# Nanobody design against archaeal ribosomal protein eS24

The target, small ribosomal subunit protein eS24 from a Candidatus Bathyarchaeota archaeon: MKFEVKIMDTKRNDLLRRNEVFFIVSHNGPTPSRIEIREKLANLLRIDVDRVYIVRMKTMTGARNTKGEAHIYDSPEQAKAIEPKHIIARNTPQKEEGEK

The starting nanobody: QVQLVESGGGLVQPGRSLRLSCAASGYSIGSKLTAWYRQAPGKQRELVASILPGVPPKYADSVKGRFTISRDNGKNTVYLQMNSLKPEDTAVYYCNVLLNHYWGQGTQVTVSS

In silico complex, binder last:
């Protein structure tokens, strides 16, 4: 399944050593998972996926567009120190999707 | 009102260097995704380099190792250092902020004997 991710805005949070990235996903089928979008963002920016966490997603306009926000930390260690554990869990691949 | 002003283009011989500047006014660009694009005659505009705080800069394959993007937050300015210039680098170079919202007027770079 193909989808496109467009970065609409970025904000720097120097206190938490992260970028706060606002994006839109355009898709023809079902909304892509957090895991798929996370990997796409990491690939677009050529960074370690362990630095990227999808924190919000909302499908808009008949499920063809999804708006979201990601936190991109300066390092995986910074992410683990700062990002809430439930957000980390939602962004961690599992052998089966749970309550996601 | 946001203005982006590119400078530093010119006519140079192959193998020489140029440094492009993009000075922004009316908007702080230090926290924003900022990029250099170029467009040669008859070609589509292509990404040359991009920069975001804490993220390694991204470069087109054709310029890796020769070009360096950087920023000076105190001057609200982004730079493109272009070394070992080749005739195929000839293009108008554009500064861009937020991928599609703010573009400069462009600065011509011509690499020719």

The site on the target spans strand residues Lys6 to Arg12, Asn19, Ile72 and Tyr73, helical Leu44, Leu45 and Arg51, and loop residues Arg46, Ile47 and Asp74. Nanobody numbering is sequential.

All structures and binding outcomes here are computed, not measured. Each round alters the current lead, initially the starting nanobody, and changes carry forward only if predicted to improve it. Contacts run from a binder residue to its partners on the target.

## Round 1

S31D in CDR1, V55I and K58Y in CDR2, and H101E in CDR3 enter together. The starting design has no reliable pose from which to read contacts.

Predicted affinity increases greatly, and all four are kept. Asp31 makes a backbone hydrogen bond to Thr10 and packs against Arg12. Tyr58 hydrogen-bonds to and rests on Arg46, Glu101 meets Lys6, and Ile55 only grazes the target. Adding acids and removing a lysine plausibly suits these basic partners, though no change is isolated.

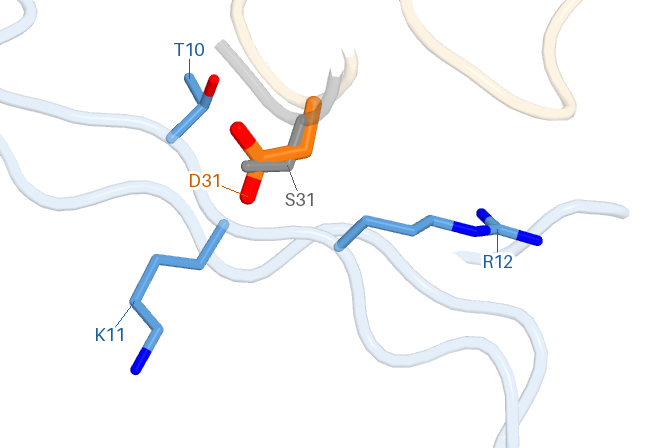
S31D beside target Thr10, Lys11 and Arg12, with the old side chain gray, the new one orange and the target's residues blue. The close-ups each come from a single predicted structure, whose polar contacts are dashed; the text follows the consensus of the predictions, so the two can differ.

## Round 2

L99I and E101D alter CDR3, where Leu99 has no consistent partner and Glu101 lies against Lys6.

Affinity is flagged as sharply down in the prediction. Ile99 just brushes Ile7, and Asp101 loses Lys6, perhaps because it is too short. Contacts also shift in CDR2, where Pro53 loses its backbone bond to Arg12.

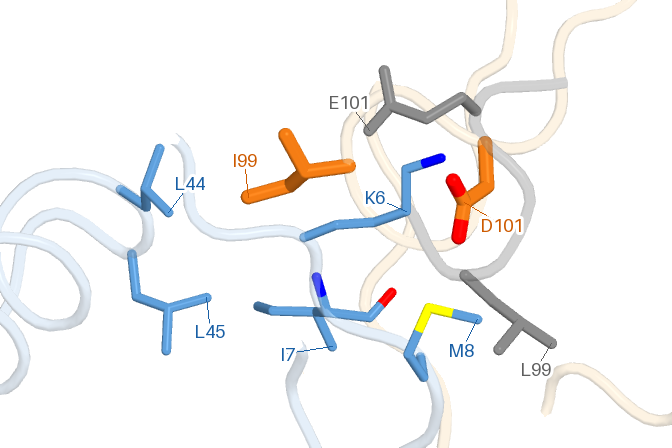
L99I and E101D near target Lys6, Ile7 and Leu44, with the old binder overlaid on the new pose.

## Round 3

G54H and I55F enlarge two CDR2 residues. Gly54 skims Arg12, Arg51 and Asp74, while Ile55 lightly touches the area around Ile47 and Ile72.

The binder's predicted hold loosens greatly. His54 packs on Arg12 and Phe55 on Asn19, Ile47 and Ile72, but Pro53 again loses its bond to Arg12. The added bulk may displace the loop.

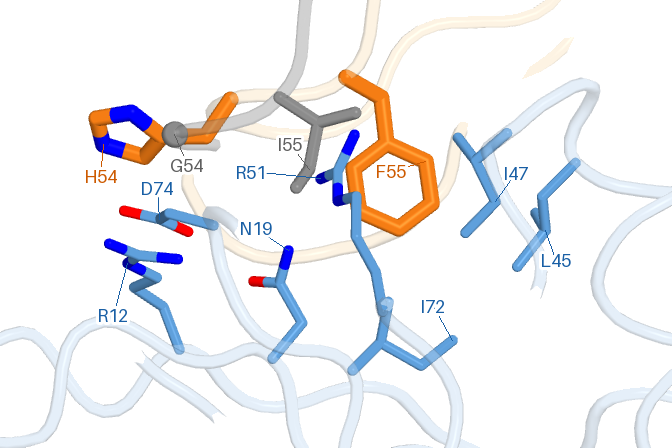
G54H and I55F among target Arg12, Asn19, Ile47 and Ile72.

## Round 4

Y58W replaces the CDR2 tyrosine that hydrogen-bonds to and packs against Arg46.

The modelled complex is more stable, and Trp58 joins the current lead. It keeps the packing without the hydrogen bond, so a broader aromatic face probably serves this arginine better than a hydroxyl does.

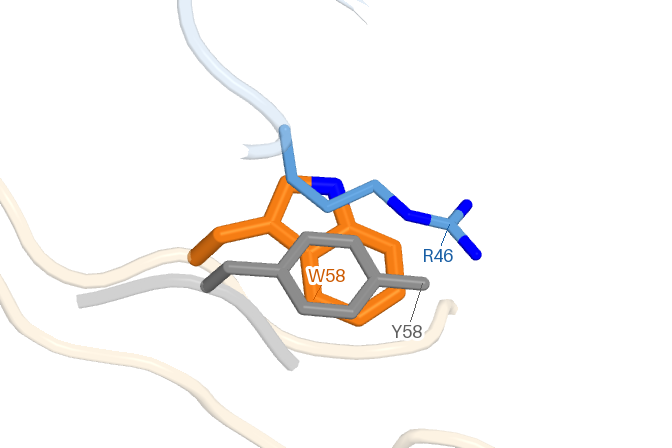
Y58W next to target Arg46.

## Round 5

L33I changes a CDR1 residue that bonds to Thr10 through its backbone and packs on Leu45. L99F changes a CDR3 residue now resting on Leu44.

Per the model, the pair enhances recognition of the target, and both are kept. Ile33 retains its contacts and adds packing on Thr10, while Phe99 settles on Leu45. Asp31 gains Lys11, and Ile55 now packs on Ile47 and Ile72. A snugger hydrophobic fit is the likely reason, with the credit undivided.

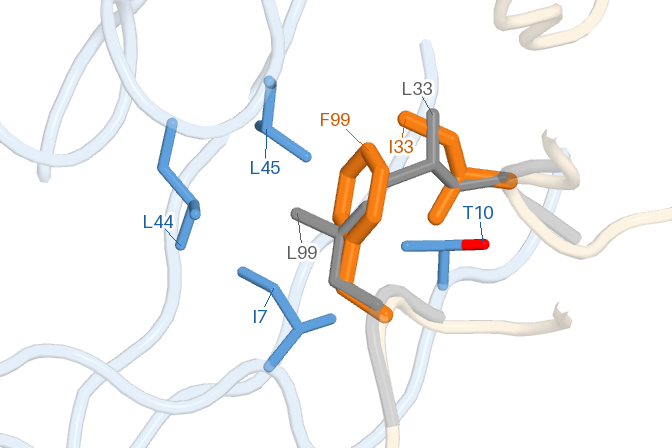
L33I and L99F near target Thr10, Leu44 and Leu45.

## Round 6

I33Q and G54D introduce polar side chains. Ile33 engages Thr10 and Leu45, and Gly54 lies at the edge of Arg12 and Asp74.

The predicted effect is to weaken binding greatly, leaving no reliable pose. Glutamine may suit Leu45 poorly, or the new acid may repel the target's Asp74.

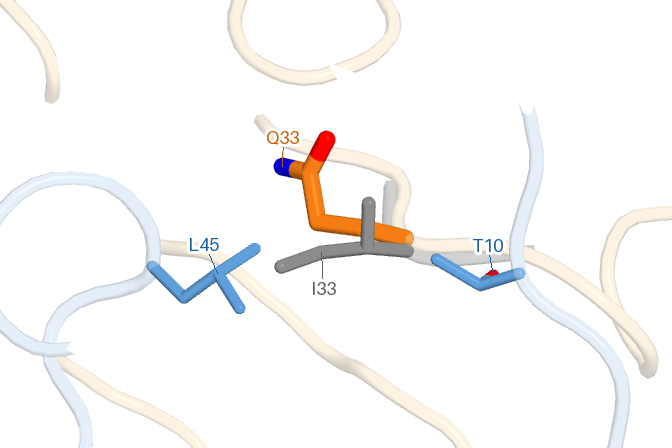
I33Q near target Thr10 and Leu45, overlaid on the earlier pose.

## Round 7

I55A shortens the side chain on Ile47 and Ile72, and L98F enlarges the CDR3 residue on Asp9 and Thr10.

Computed affinity decreases steeply. Ala55 only grazes Arg51. Phe98 moves to Ile7 and Leu45, while Phe99 leaves Leu45 for Met8 and Asp9. Lost CDR2 packing and a rearranged CDR3 could each contribute.

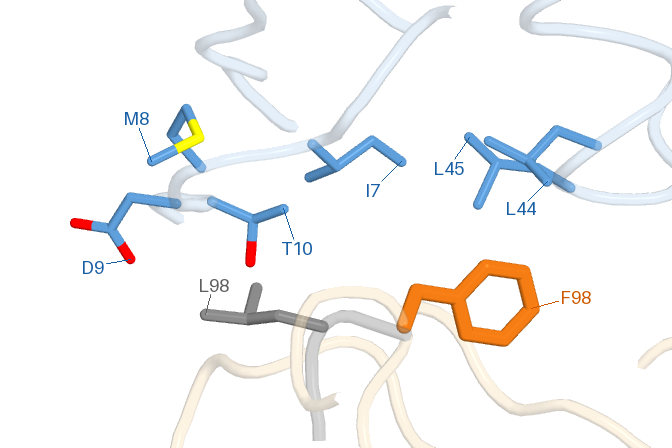
L98F among target Ile7, Asp9, Thr10 and Leu45.

## Round 8

I55Y alone replaces the isoleucine that packs on Ile47 and Ile72.

The affinity prediction comes back down. Tyr55 keeps Ile47 but trades Ile72 for Arg51, and in CDR1 Asp31 loses Lys11 and Ile33 its packing on Thr10. This patch seems to fit a compact aliphatic group better than a long ring.

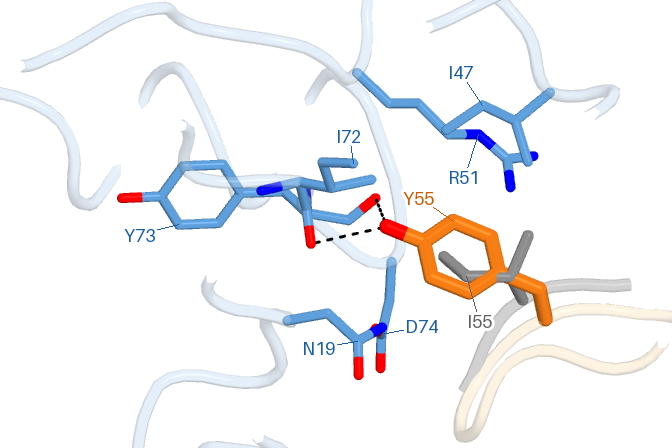
I55Y near target Ile47, Arg51 and Ile72.

## Round 9

D31N, G54F, W58Y and F99I span all three loops. Asp31 contacts Thr10 to Arg12, Gly54 skims Arg12 and Asp74, Trp58 covers Arg46, and Phe99 covers Leu45.

The modelled hold loosens drastically, and no dependable pose emerges. Round 4 argues against Tyr58, but the other changes cannot be weighed separately.

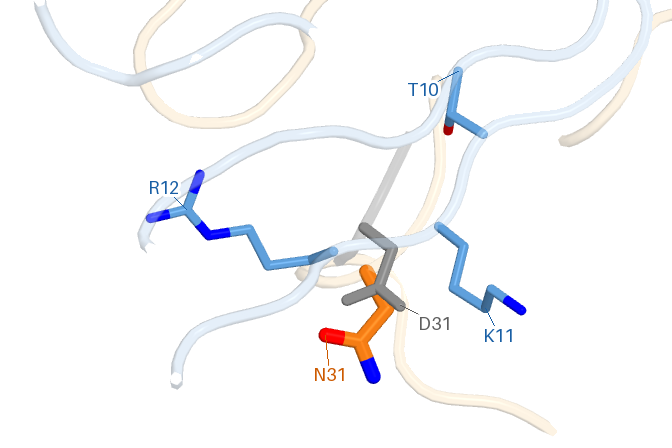
D31N beside target Thr10, Lys11 and Arg12.

## Round 10

I33W puts a large ring where isoleucine meets Thr10 and Leu45. E101Q neutralizes Glu101, which by now forms a salt bridge with Lys6.

The complex is predicted to be much less stable. Trp33 keeps the backbone bond and Leu45 but no longer packs on Thr10, Gln101 bonds to the Met8 backbone, and Ile55 loses both partners. Crowding and the missing charge pair are both plausible causes.

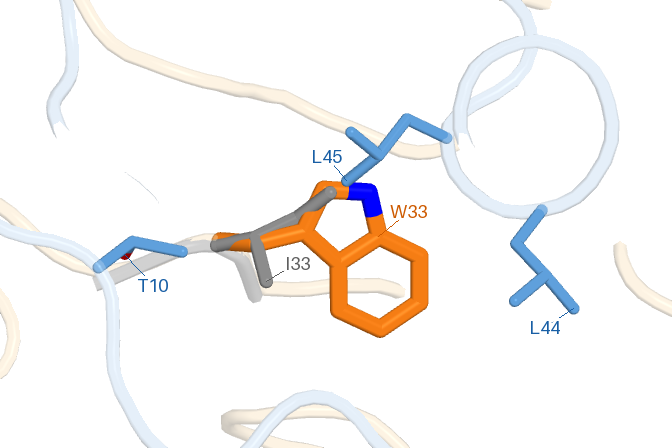
I33W near target Thr10, Leu44 and Leu45.

## Round 11

D31Y replaces the acid beside Lys11 and Arg12, alongside S50D, P53E and G54R in CDR2. Ser50 grazes Leu45 and Arg46, Pro53 makes backbone bonds to Arg12 and Asn19, and Gly54 skims Arg12 and Asp74.

The model suggests severely impaired recognition, with no trustworthy pose. Replacing proline and glycine may reshape CDR2, though no contacts are available to confirm it.

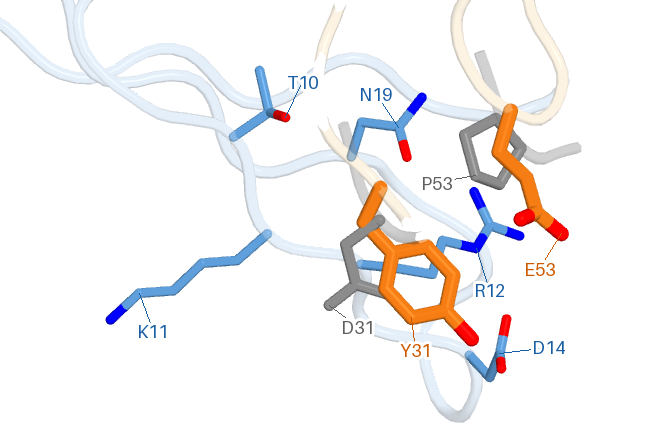
D31Y and P53E near target Lys11, Arg12 and Asn19.

## Round 12

K32N replaces the CDR1 lysine that forms a salt bridge with Asp9 and hydrogen-bonds to the Thr10 backbone.

This single change greatly weakens predicted binding and leaves the pose unresolved. Short, neutral asparagine presumably cannot supply the lysine's reach or charge.

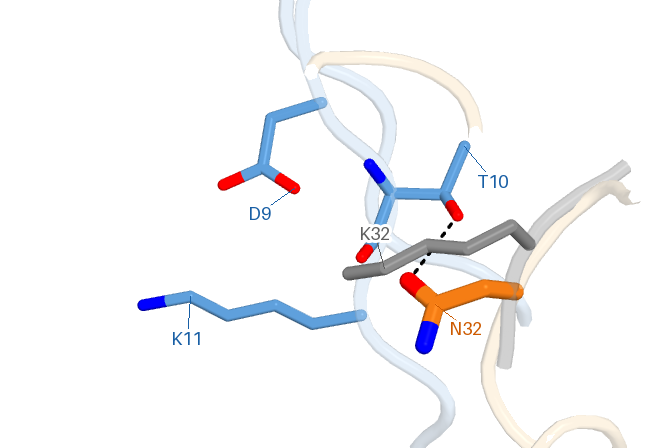
K32N beside target Asp9, Thr10 and Lys11.

## Round 13

W58Y restores tyrosine at Arg46, and L98N replaces the leucine packed on Asp9 and Thr10.

Expected affinity decreases sharply, with no reliable pose. Tyr58 supported a pose earlier, which casts suspicion on the loss of nonpolar packing at 98.

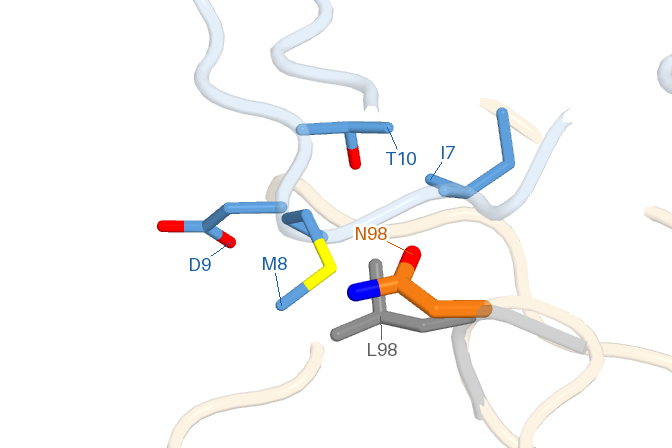
L98N near target Asp9 and Thr10, overlaid on the earlier pose.

## Round 14

L98N, again replacing the leucine on Asp9 and Thr10, is paired with I33L at Thr10 and Leu45.

The prediction marks affinity as far down. Asn98 shifts to Met8 and Asp9, and Leu33 keeps the backbone bond and Leu45, so neither packs on Thr10. Framework Leu47 also loses Arg46, and Ile55 loses Ile72. Uncovering Thr10 may be costly.

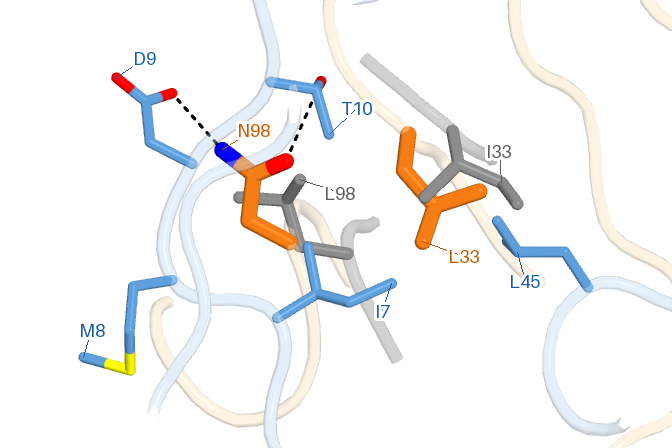
L98N and I33L near target Met8, Asp9, Thr10 and Leu45.

## Round 15

D31S and K32Q neutralize CDR1, where Asp31 contacts Thr10 to Arg12 and Lys32 pairs with Asp9.

The computed hold loosens greatly. Both new residues hydrogen-bond to the Thr10 backbone, and Gln32 also to Asp9, but the salt bridge is gone and Ile55 loses its packing. As in round 12, a neutral amide appears to be a poor substitute for lysine.

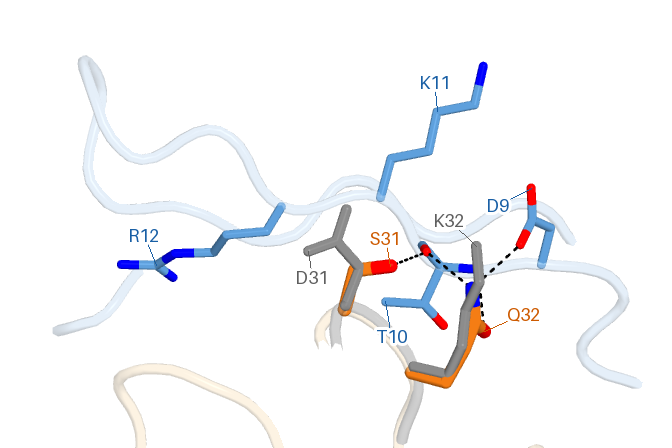
D31S and K32Q along target Asp9 to Arg12.

## Round 16

I33V, L52A and I55V trim side chains, and P53K replaces the proline bonded to Arg12 and Asn19. Ile33 packs on Thr10 and Leu45, CDR2's Leu52 on Thr10 and Asn19, and Ile55 on Ile47 and Ile72.

The modelled complex is far less stable and has no settled pose. Reduced packing, or a lysine near the target's Arg12, could be responsible.

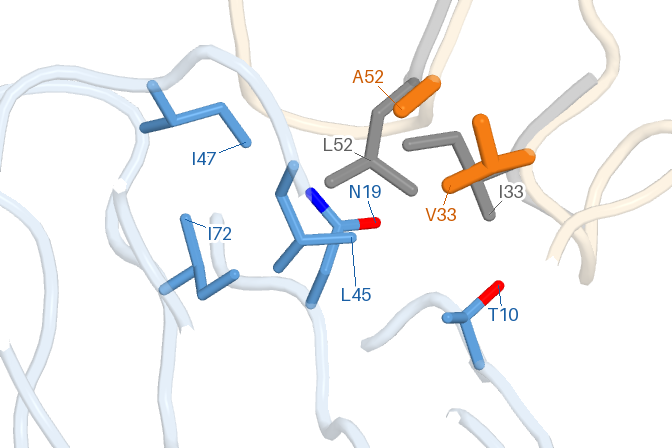
I33V and L52A near target Thr10, Asn19 and Leu45, overlaid on the earlier pose.

## Round 17

I33L, W58Y and L98N revisit the contacts with Thr10, Leu45, Arg46 and Asp9. P56S replaces a CDR2 proline that just brushes Arg51.

Per the model, recognition is heavily impaired. Leu33 swaps its packing to Ile7, Tyr58 stays on Arg46, and Ser56 finds no lasting partner. Asn98 gains a hydrogen bond to Asp9, which apparently cannot offset losses that include Pro53's bond to Arg12.

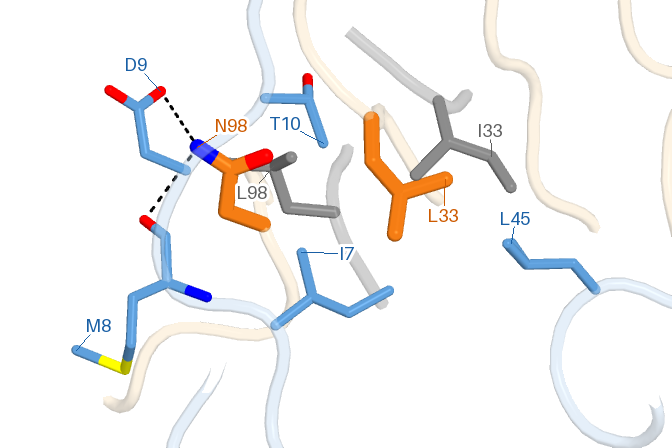
L98N and I33L near target Ile7, Asp9, Thr10 and Leu45.

## Round 18

D31W, L52F and L98W put rings at three positions that contact Thr10, while I55V shortens the residue on Ile47 and Ile72.

The predicted effect is much weaker binding, without a credible pose. Crowding along the target's strand is a possible cause.

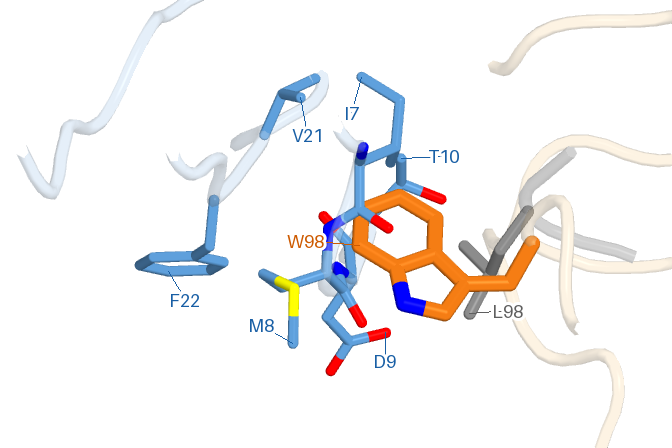
L98W near target Ile7 to Thr10, overlaid on the earlier pose.

## What the target wants

The best design comes from round 5 and carries S31D, L33I, V55I, K58W, L99F and H101E. It has a confident modelled interface and is predicted to bind far better than the start.

Its sequence: QVQLVESGGGLVQPGRSLRLSCAASGYSIGDKITAWYRQAPGKQRELVASILPGIPPWYADSVKGRFTISRDNGKNTVYLQMNSLKPEDTAVYYCNVLFNEYWGQGTQVTVSS

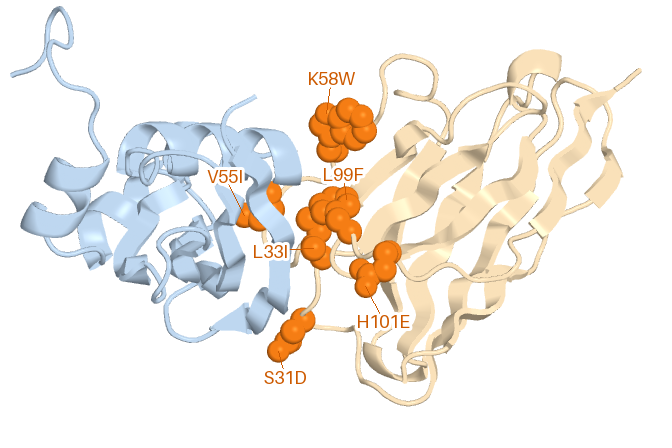
The final complex, with the target pale blue, the binder pale orange and side chains that differ from the start as orange spheres.

The predictions favor a binder anchored along the target's strand, with backbone hydrogen bonds from binder residues 31 and 33 to Thr10 and from Pro53 to Arg12 and Asn19. They favor complementary charges: Lys32 for the target's Asp9, Glu101 for Lys6, and Asp31 beside Lys11 and Arg12.

Packing is best supplied by medium aliphatic side chains, with the binder's Ile33, Leu52 and Leu98 around Thr10 and Ile55 on Ile47 and Ile72. Aromatics suit two places: Trp58 on Arg46, which framework Leu47 also touches, and Phe99 on Leu45.

The predictions disfavor neutralizing Lys32, replacing Gly54 or Pro53, putting a ring at 55, and placing polar or bulky residues at 33 or 98. Only the preferences at 32, 55 and 58 rest on single changes, and the others are inferred from combinations.